# Fitting a nanobody to FliR, one side chain at a time

A tyrosine on a loop, surrounded by glutamates, phenylalanines and prolines, was the landmark of this binding site. It belonged to the target, a Pseudomonadota sequence annotated as flagellar biosynthetic protein FliR, possibly a single domain of it.

Target sequence: MRWIVLLMMGLAFNGQANAEGMLEYKLTIKGGHFFPETVEVPAGVKFKLLITNQGPGPEEFESYELKKESVMGEGVTRPMVFAPLKPGTYPFFGEFHPETAKGRIIAK

The binder was a nanobody of 116 residues.

Starting sequence: QLQLVESGGGLVQAGGSLRLSCTASGSVILIGWFRQGPGKEREFVAYIKRSDGKAYYADSVKGRFTISRDNAKNTLYLQMNSLKSEDTAVYYCAAVDPRNPYELVWGKGTRVTVSS

In silico complex, binder last:
Amino acid sequence: MRWIVLLMMGLAFNGQANAEGMLEYKLTIKGGHFFPETVEVPAGVKFKLLITNQGPGPEEFESYELKKESVMGEGVTRPMVFAPLKPGTYPFFGEFHPETAKGRIIAK
Amino acid sequence: QLQLVESGGGLVQAGGSLRLSCTASGSVILIGWFRQGPGKEREFVAYIKRSDGKAYYADSVKGRFTISRDNAKNTLYLQMNSLKSEDTAVYYCAAVDPRNPYELVWGKGTRVTVSS
């Protein structure tokens, strides 16, 4: 009984399955910052980010390594689907507030 | 080693025009223009999306400024028309080194002064 509980708490990912069974993670942009700055996903599993820019003004989700680039106006939510990732750290950033809009996806 | 060189700034009367240029050495990706006015934080002016070349502008410059890129010359341009005193700032170009995408490469800036 105690070991089952420990196994179930071994990995904590903040994703929730959607109606299609795909893990889904929220990412909020506000004032040129990402919340959270770190998105932890299971390696080897397809997933979706729901990215909402609360503004003010436009912002971007961009990752060179993941080959993603999406510009979002104030108030826009953009879904983005990712192929299964190998374990690792995958930087992302926004070029409208380049000194602050920084984050990473960690696959493990 | 990596350098961005802005040019084209200067003193201009309100209503006038200037064209800024930014030439990069090395293998960086030129992305956009920012500016810092007196007593203000650096702010976004114009951005050109890497994947499709679509341009985006701050609301304060829409319809007056045009960004463009010449990949063969590794040069980014900002055509500034109908200049206002509020456009007075140091203008910086920005680039990304794909090997270190967390760190933008900034130019030294070119000063634009718009007199009334």

All structures and effects on binding described here were computed rather than measured, so they may be mistaken. Residues are numbered sequentially along each chain, not by an antibody scheme.

In the starting model, the nanobody's Ile29, Arg50 and Pro98 gathered around that tyrosine, target Tyr64, while its Phe44, Tyr47 and Tyr56 met target Phe96. Each variant made one replacement in the reference, meaning the best nanobody up to that point.

## 1. Leucine 104 to histidine

Changing leucine 104 to histidine gave a design that ranked far better and became the reference. Leucine had rested against target Pro98. Histidine kept that contact and also reached target Glu95, lying against it and forming a hydrogen bond. A ring that can donate a hydrogen bond probably suited this acidic loop, even though binder Arg42 lost its salt bridge to Glu99 and binder Tyr47 its hydrogen bond to Glu95.

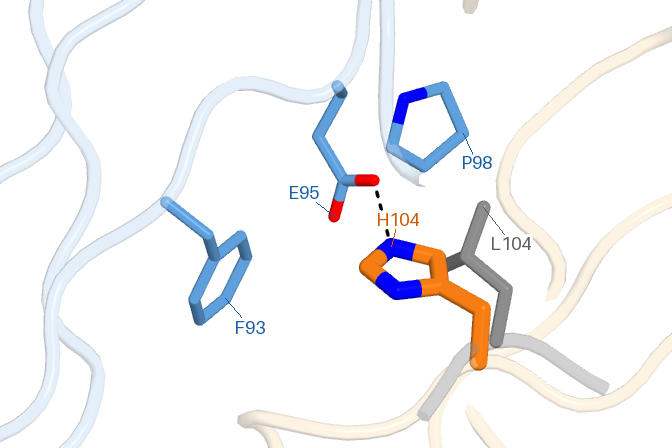
Leucine 104 (gray) to histidine (orange), with target Phe93, Glu95 and Pro98 in blue. In every panel, a dashed line is a polar contact in that particular model; only those that persist from model to model count as bonds in the text.

## 2. Arginine 50 to valine

The variant taking arginine 50 to valine ranked far worse and was dropped. Arginine had made a salt bridge with target Glu62, leaned on Tyr64 and formed a backbone hydrogen bond to Glu69. Valine held no lasting contact, presumably being too short. New salt bridges from binder Lys49 to target Glu60 and Glu62 did not make up the difference.

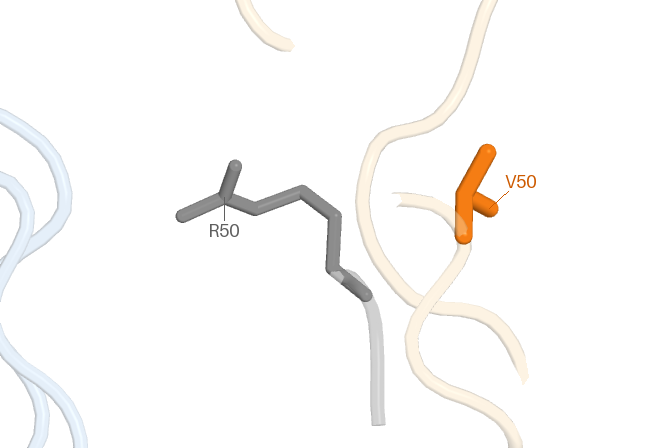
Arginine 50 to valine, with the old binder overlaid on the new pose and no target residue near enough to draw.

## 3. Serine 51 to isoleucine

With serine 51 changed to isoleucine, the design ranked worse, so serine stayed. Both residues made a backbone hydrogen bond to target Glu69, but only serine added one from its side chain. Isoleucine set hydrocarbon against the glutamate, likely a poor substitute for a hydroxyl.

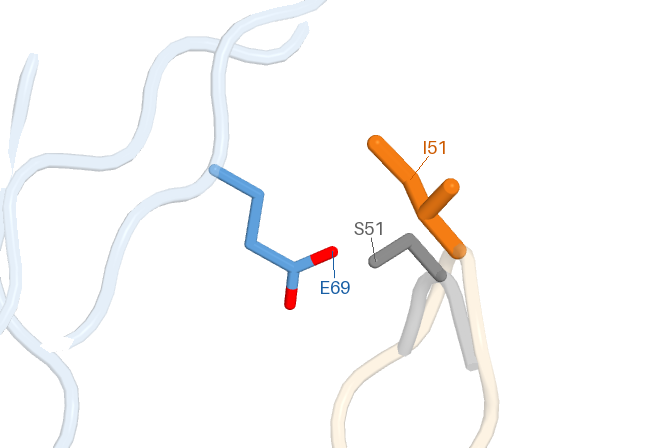
Serine 51 to isoleucine, beside target Glu69.

## 4. Tyrosine 102 to phenylalanine

Changing tyrosine 102 to phenylalanine left the ranking about the same, and the reference kept tyrosine. The old ring had lain against target Pro91, Lys102 and Gly103. Phenylalanine still touched Pro91 and made a backbone hydrogen bond to Lys102, suggesting that the hydroxyl contributed little.

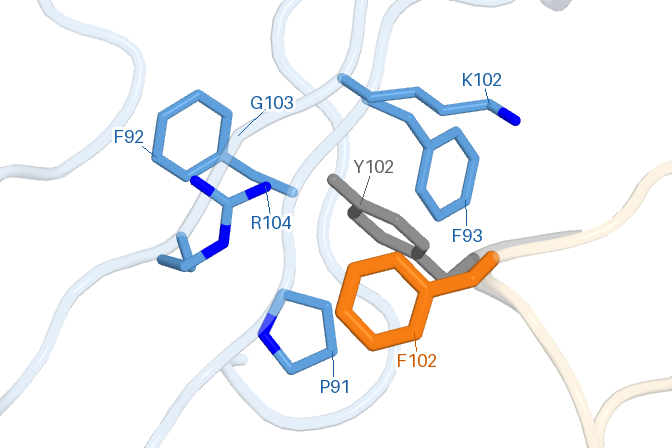
Tyrosine 102 to phenylalanine, near target Pro91, Phe93, Lys102 and Gly103.

## 5. Histidine 104 to asparagine

Histidine 104 to asparagine ranked worse and was not kept. Asparagine preserved the hydrogen bond to target Glu95 but lost histidine's close fit against Glu95 and Pro98. Leucine had offered surface contact alone and asparagine a hydrogen bond alone, so histidine's advantage seemed to lie in supplying both.

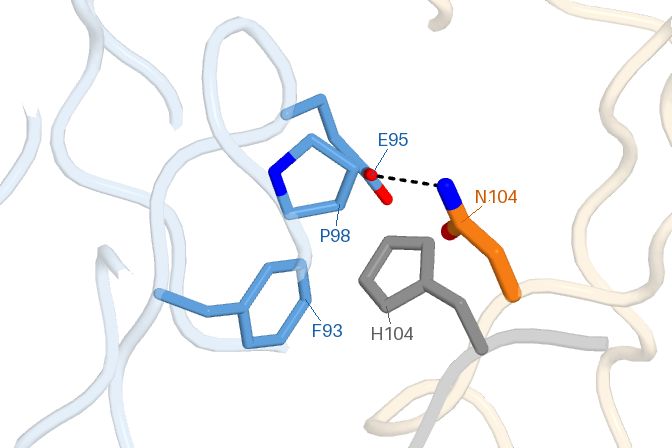
Histidine 104 to asparagine, with target Phe93, Glu95 and Pro98.

## 6. Tyrosine 56 to leucine

When tyrosine 56 went to leucine, the variant ranked worse and the reference held. Tyrosine had spanned target Val71, on a strand, and target Phe96, on a loop. Leucine reached only Val71, probably because it lacked the ring's length and flat face. Elsewhere, binder Trp106 lost touch with target Glu99.

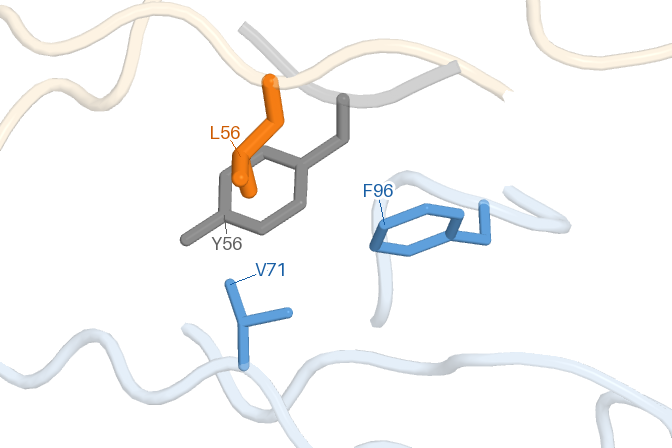
Tyrosine 56 to leucine, with target Val71 and Phe96.

## 7. Arginine 50 to tyrosine

Arginine 50 to tyrosine ranked about level with the reference, which retained arginine. Tyrosine gave up the salt bridge to target Glu62 but preserved the contact with Tyr64 and the backbone hydrogen bond to Glu69. Set beside the valine result, this suggested that reach mattered more here than positive charge.

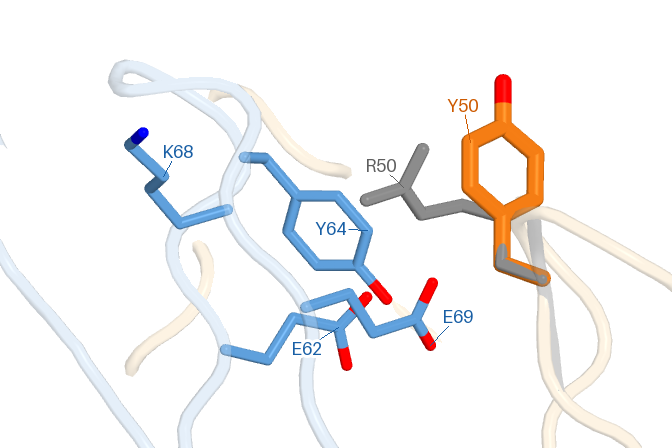
Arginine 50 to tyrosine, among target Glu62, Tyr64, Lys68 and Glu69.

## 8. Valine 96 to phenylalanine

Taking the nanobody's valine 96 to phenylalanine produced a variant that ranked better, and it became the reference. Valine, near the base of the third binding loop, had only grazed target Glu95. Phenylalanine reached target Tyr64 and Phe93, plausibly filling spare room between these aromatic side chains. Binder Pro101 lost its own contact with Tyr64 in the process.

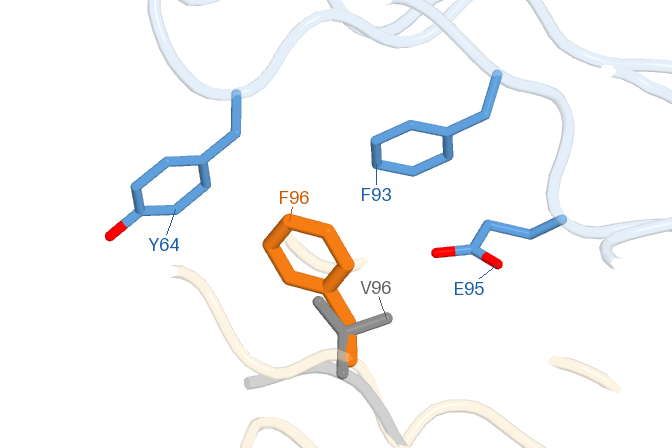
Valine 96 to phenylalanine, with target Tyr64, Phe93 and Glu95.

## 9. Lysine 49 to arginine

Lysine 49 to arginine ranked better and was carried forward. Lysine had touched target Glu69 and Val71 and hydrogen-bonded to the Glu69 backbone, whereas arginine simply lay against Glu69. Its binder neighbour Arg50 also let go of target Glu62, Tyr64 and Glu69. Arginine's broad charged group may have suited the acidic surroundings, but the contacts did not explain the gain.

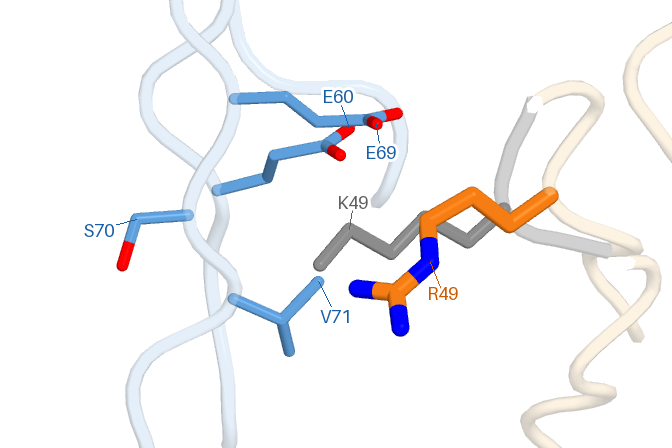
Lysine 49 to arginine, near target Glu60, Glu69, Ser70 and Val71.

## 10. Phenylalanine 96 to glutamine

The design ranked far worse with binder phenylalanine 96 changed to glutamine, so the ring stayed. Glutamine still touched target Tyr64 and Phe93 and added a hydrogen bond to Tyr64, while binder Tyr102 gained bonds to target Gly103 and Arg104. However, binder Glu103 lost its salt bridge to target Lys102, and His104 parted from target Phe93. A polar amide was probably a poor filler between aromatic rings.

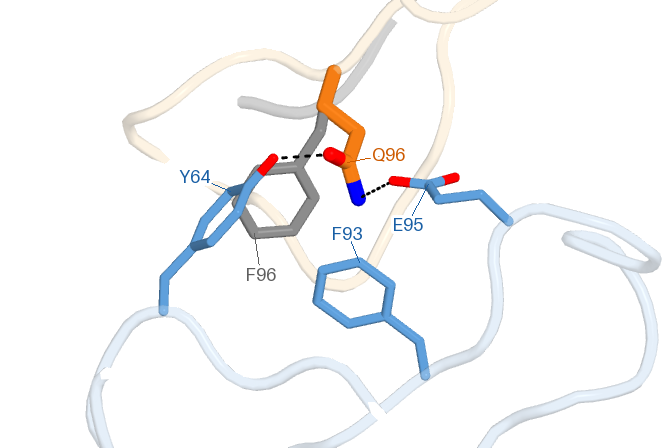
Phenylalanine 96 to glutamine, with target Tyr64, Phe93 and Glu95.

## 11. Proline 98 to arginine

A change from the nanobody's proline 98 to arginine ranked far worse and was discarded. Proline had sat against target Tyr64, while arginine found no stable partner despite the site's many glutamates. The salt bridge from binder Glu103 to target Lys102 also vanished, hinting that proline's rigidity had helped shape the binding loop.

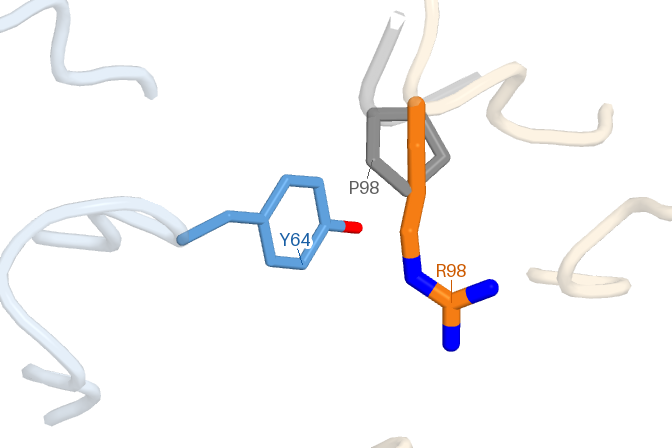
Proline 98 to arginine, beside target Tyr64.

## 12. Arginine 49 to histidine

Arginine 49 to histidine ranked far worse, leaving the reference unchanged. Both side chains touched target Glu69, and binder Arg50 even recovered its contacts with Glu62, Tyr64 and Glu69, so the contacts offered no clear cause. One possibility was that this acidic patch favored a long, positive side chain, whereas histidine is shorter and mostly neutral.

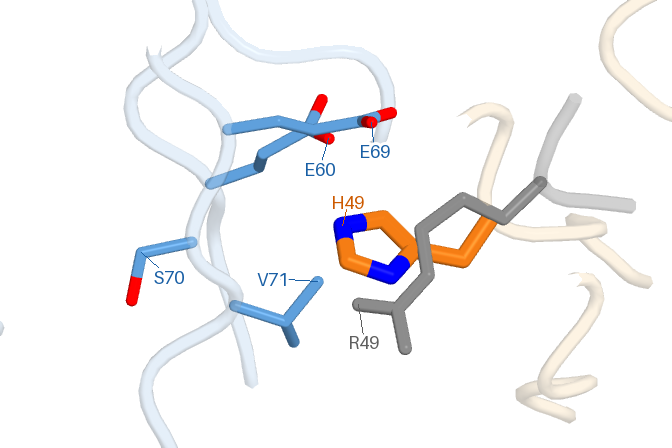
Arginine 49 to histidine, near target Glu60, Glu69, Ser70 and Val71.

## 13. Tyrosine 47 to lysine

Switching tyrosine 47 to lysine made the design rank far worse, and tyrosine was retained. It had hydrogen-bonded to target Glu60 and Glu69 while resting against Glu60, Glu95 and Phe96. Lysine formed salt bridges with Glu60, Glu69 and Glu95 and still touched target Phe96. Yet binder His104 lost its hold on Glu95, and binder Glu103 its bridge to Lys102. Lysine may have competed with His104 while filling the space less well than a ring.

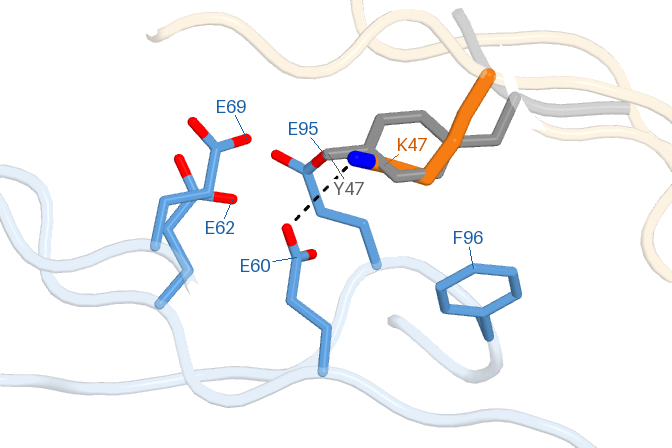
Tyrosine 47 to lysine, among target Glu60, Glu62, Glu69, Glu95 and Phe96.

## 14. Proline 98 to alanine

The variant taking binder proline 98 to alanine ranked far worse and was set aside. Alanine only brushed target Tyr64, where proline had fitted closely, and binder Glu103 again lost target Lys102. With a small side chain faring as poorly as a large one, proline's ring and backbone constraint looked like the important features.

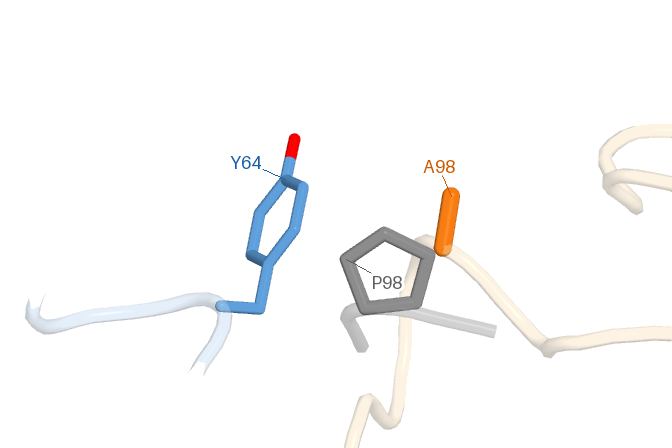
Proline 98 to alanine, beside target Tyr64.

## 15. Isoleucine 31 to methionine

Isoleucine 31 to methionine ranked worse, so isoleucine remained. Either residue lay against target Glu95, and binder Arg50 regained contact with Tyr64, which left the decline unexplained. A flexible methionine may simply have fitted less snugly than a branched isoleucine.

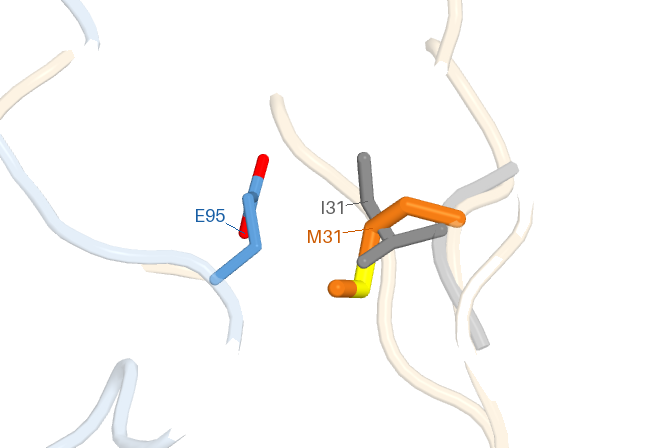
Isoleucine 31 to methionine, next to target Glu95.

## 16. Phenylalanine 96 to arginine

After binder phenylalanine 96 was changed to arginine, the design ranked worse and was not adopted. Arginine kept the contacts with target Tyr64 and Phe93 and added a salt bridge to Glu95, but binder His104 no longer nestled against Phe93 and Glu95. As with glutamine, a new polar bond apparently could not repay the loss of the ring and the disturbance to a neighbour.

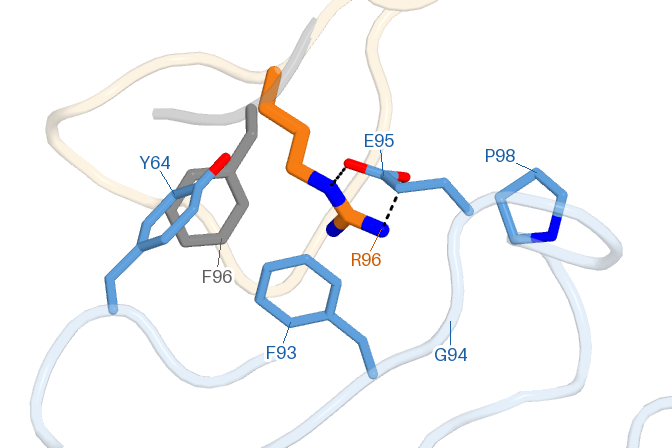
Phenylalanine 96 to arginine, with target Tyr64, Phe93, Glu95 and Pro98.

## 17. Tyrosine 56 to isoleucine

Tyrosine 56 to isoleucine ranked far worse, and the reference stood. Isoleucine held on to target Phe96 but lost Val71, the reverse of leucine. Binder Tyr47 also lost its hydrogen bond to target Glu69, although Arg50 regained its earlier contacts. Neither aliphatic replacement seemed able to span the gap that tyrosine covered.

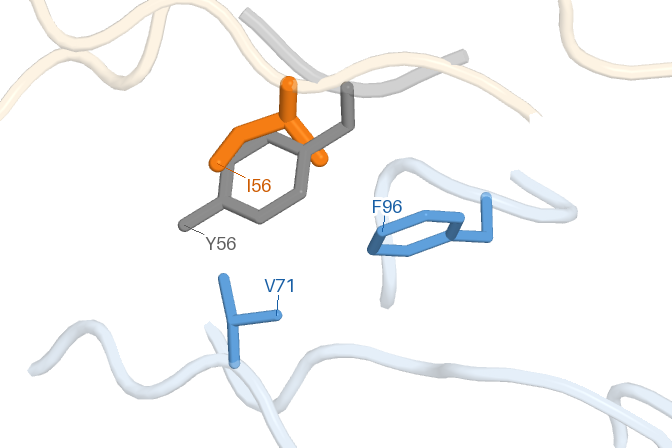
Tyrosine 56 to isoleucine, with target Val71 and Phe96.

## 18. Glutamate 103 to tryptophan

With glutamate 103 changed to tryptophan, the variant ranked far worse, so glutamate stayed. The salt bridge to target Lys102 disappeared, and tryptophan made no persistent contact in its place. The same bridge had broken in several other variants that ranked far worse, supporting the inference that this charge pair mattered.

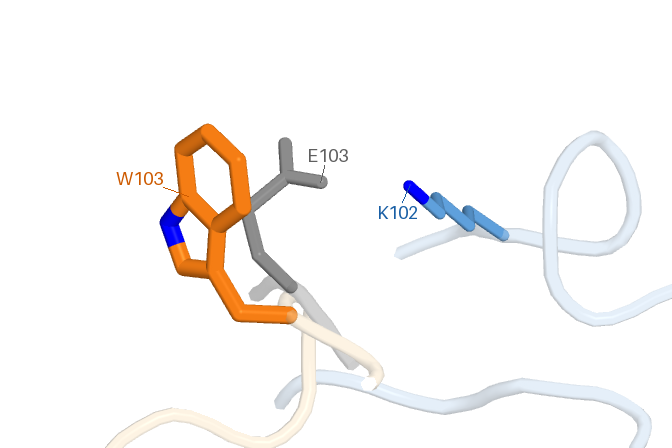
Glutamate 103 to tryptophan, beside target Lys102.

## The resulting nanobody

The best design combined leucine 104 to histidine, valine 96 to phenylalanine and lysine 49 to arginine. It ranked far better than the starting nanobody, and its interface was predicted with confidence.

Final sequence: QLQLVESGGGLVQAGGSLRLSCTASGSVILIGWFRQGPGKEREFVAYIRRSDGKAYYADSVKGRFTISRDNAKNTLYLQMNSLKSEDTAVYYCAAFDPRNPYEHVWGKGTRVTVSS

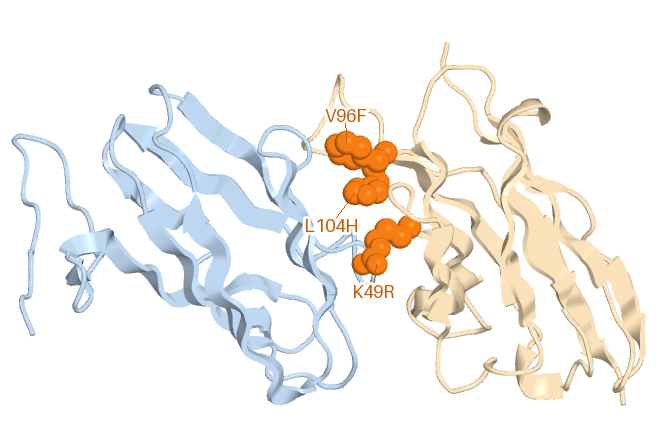
The whole final complex, with the target in pale blue, the nanobody in pale orange and the side chains that differ from the start as orange spheres.

## What this target wanted from a binder

Although the site was rich in glutamates, the predictions largely favored well-fitted rings. Around target Tyr64, they preferred phenylalanine at binder position 96 and proline at 98. Tyrosine at 56 spanned target Val71 and Phe96. Tyrosine at 47 and histidine at 104 each combined close contact with hydrogen bonding to the target's acidic side chains.

Charge was favored in particular places: arginine at binder position 49, beside target Glu69, and glutamate at 103, opposite target Lys102. The predictions also preferred serine's hydroxyl at 51 and isoleucine over methionine at 31. They left some freedom at 50, where arginine or tyrosine served while 49 was still lysine, and at 102, which accepted tyrosine or phenylalanine.

The changes to avoid, by these predictions, were shortening position 50 to valine, putting aliphatic side chains at 51 or 56, and giving up the proline at 98 or the charges at 49 and 103. Trading a fitted ring at 47 or 96 for extra salt bridges or hydrogen bonds ranked worse every time it was tried.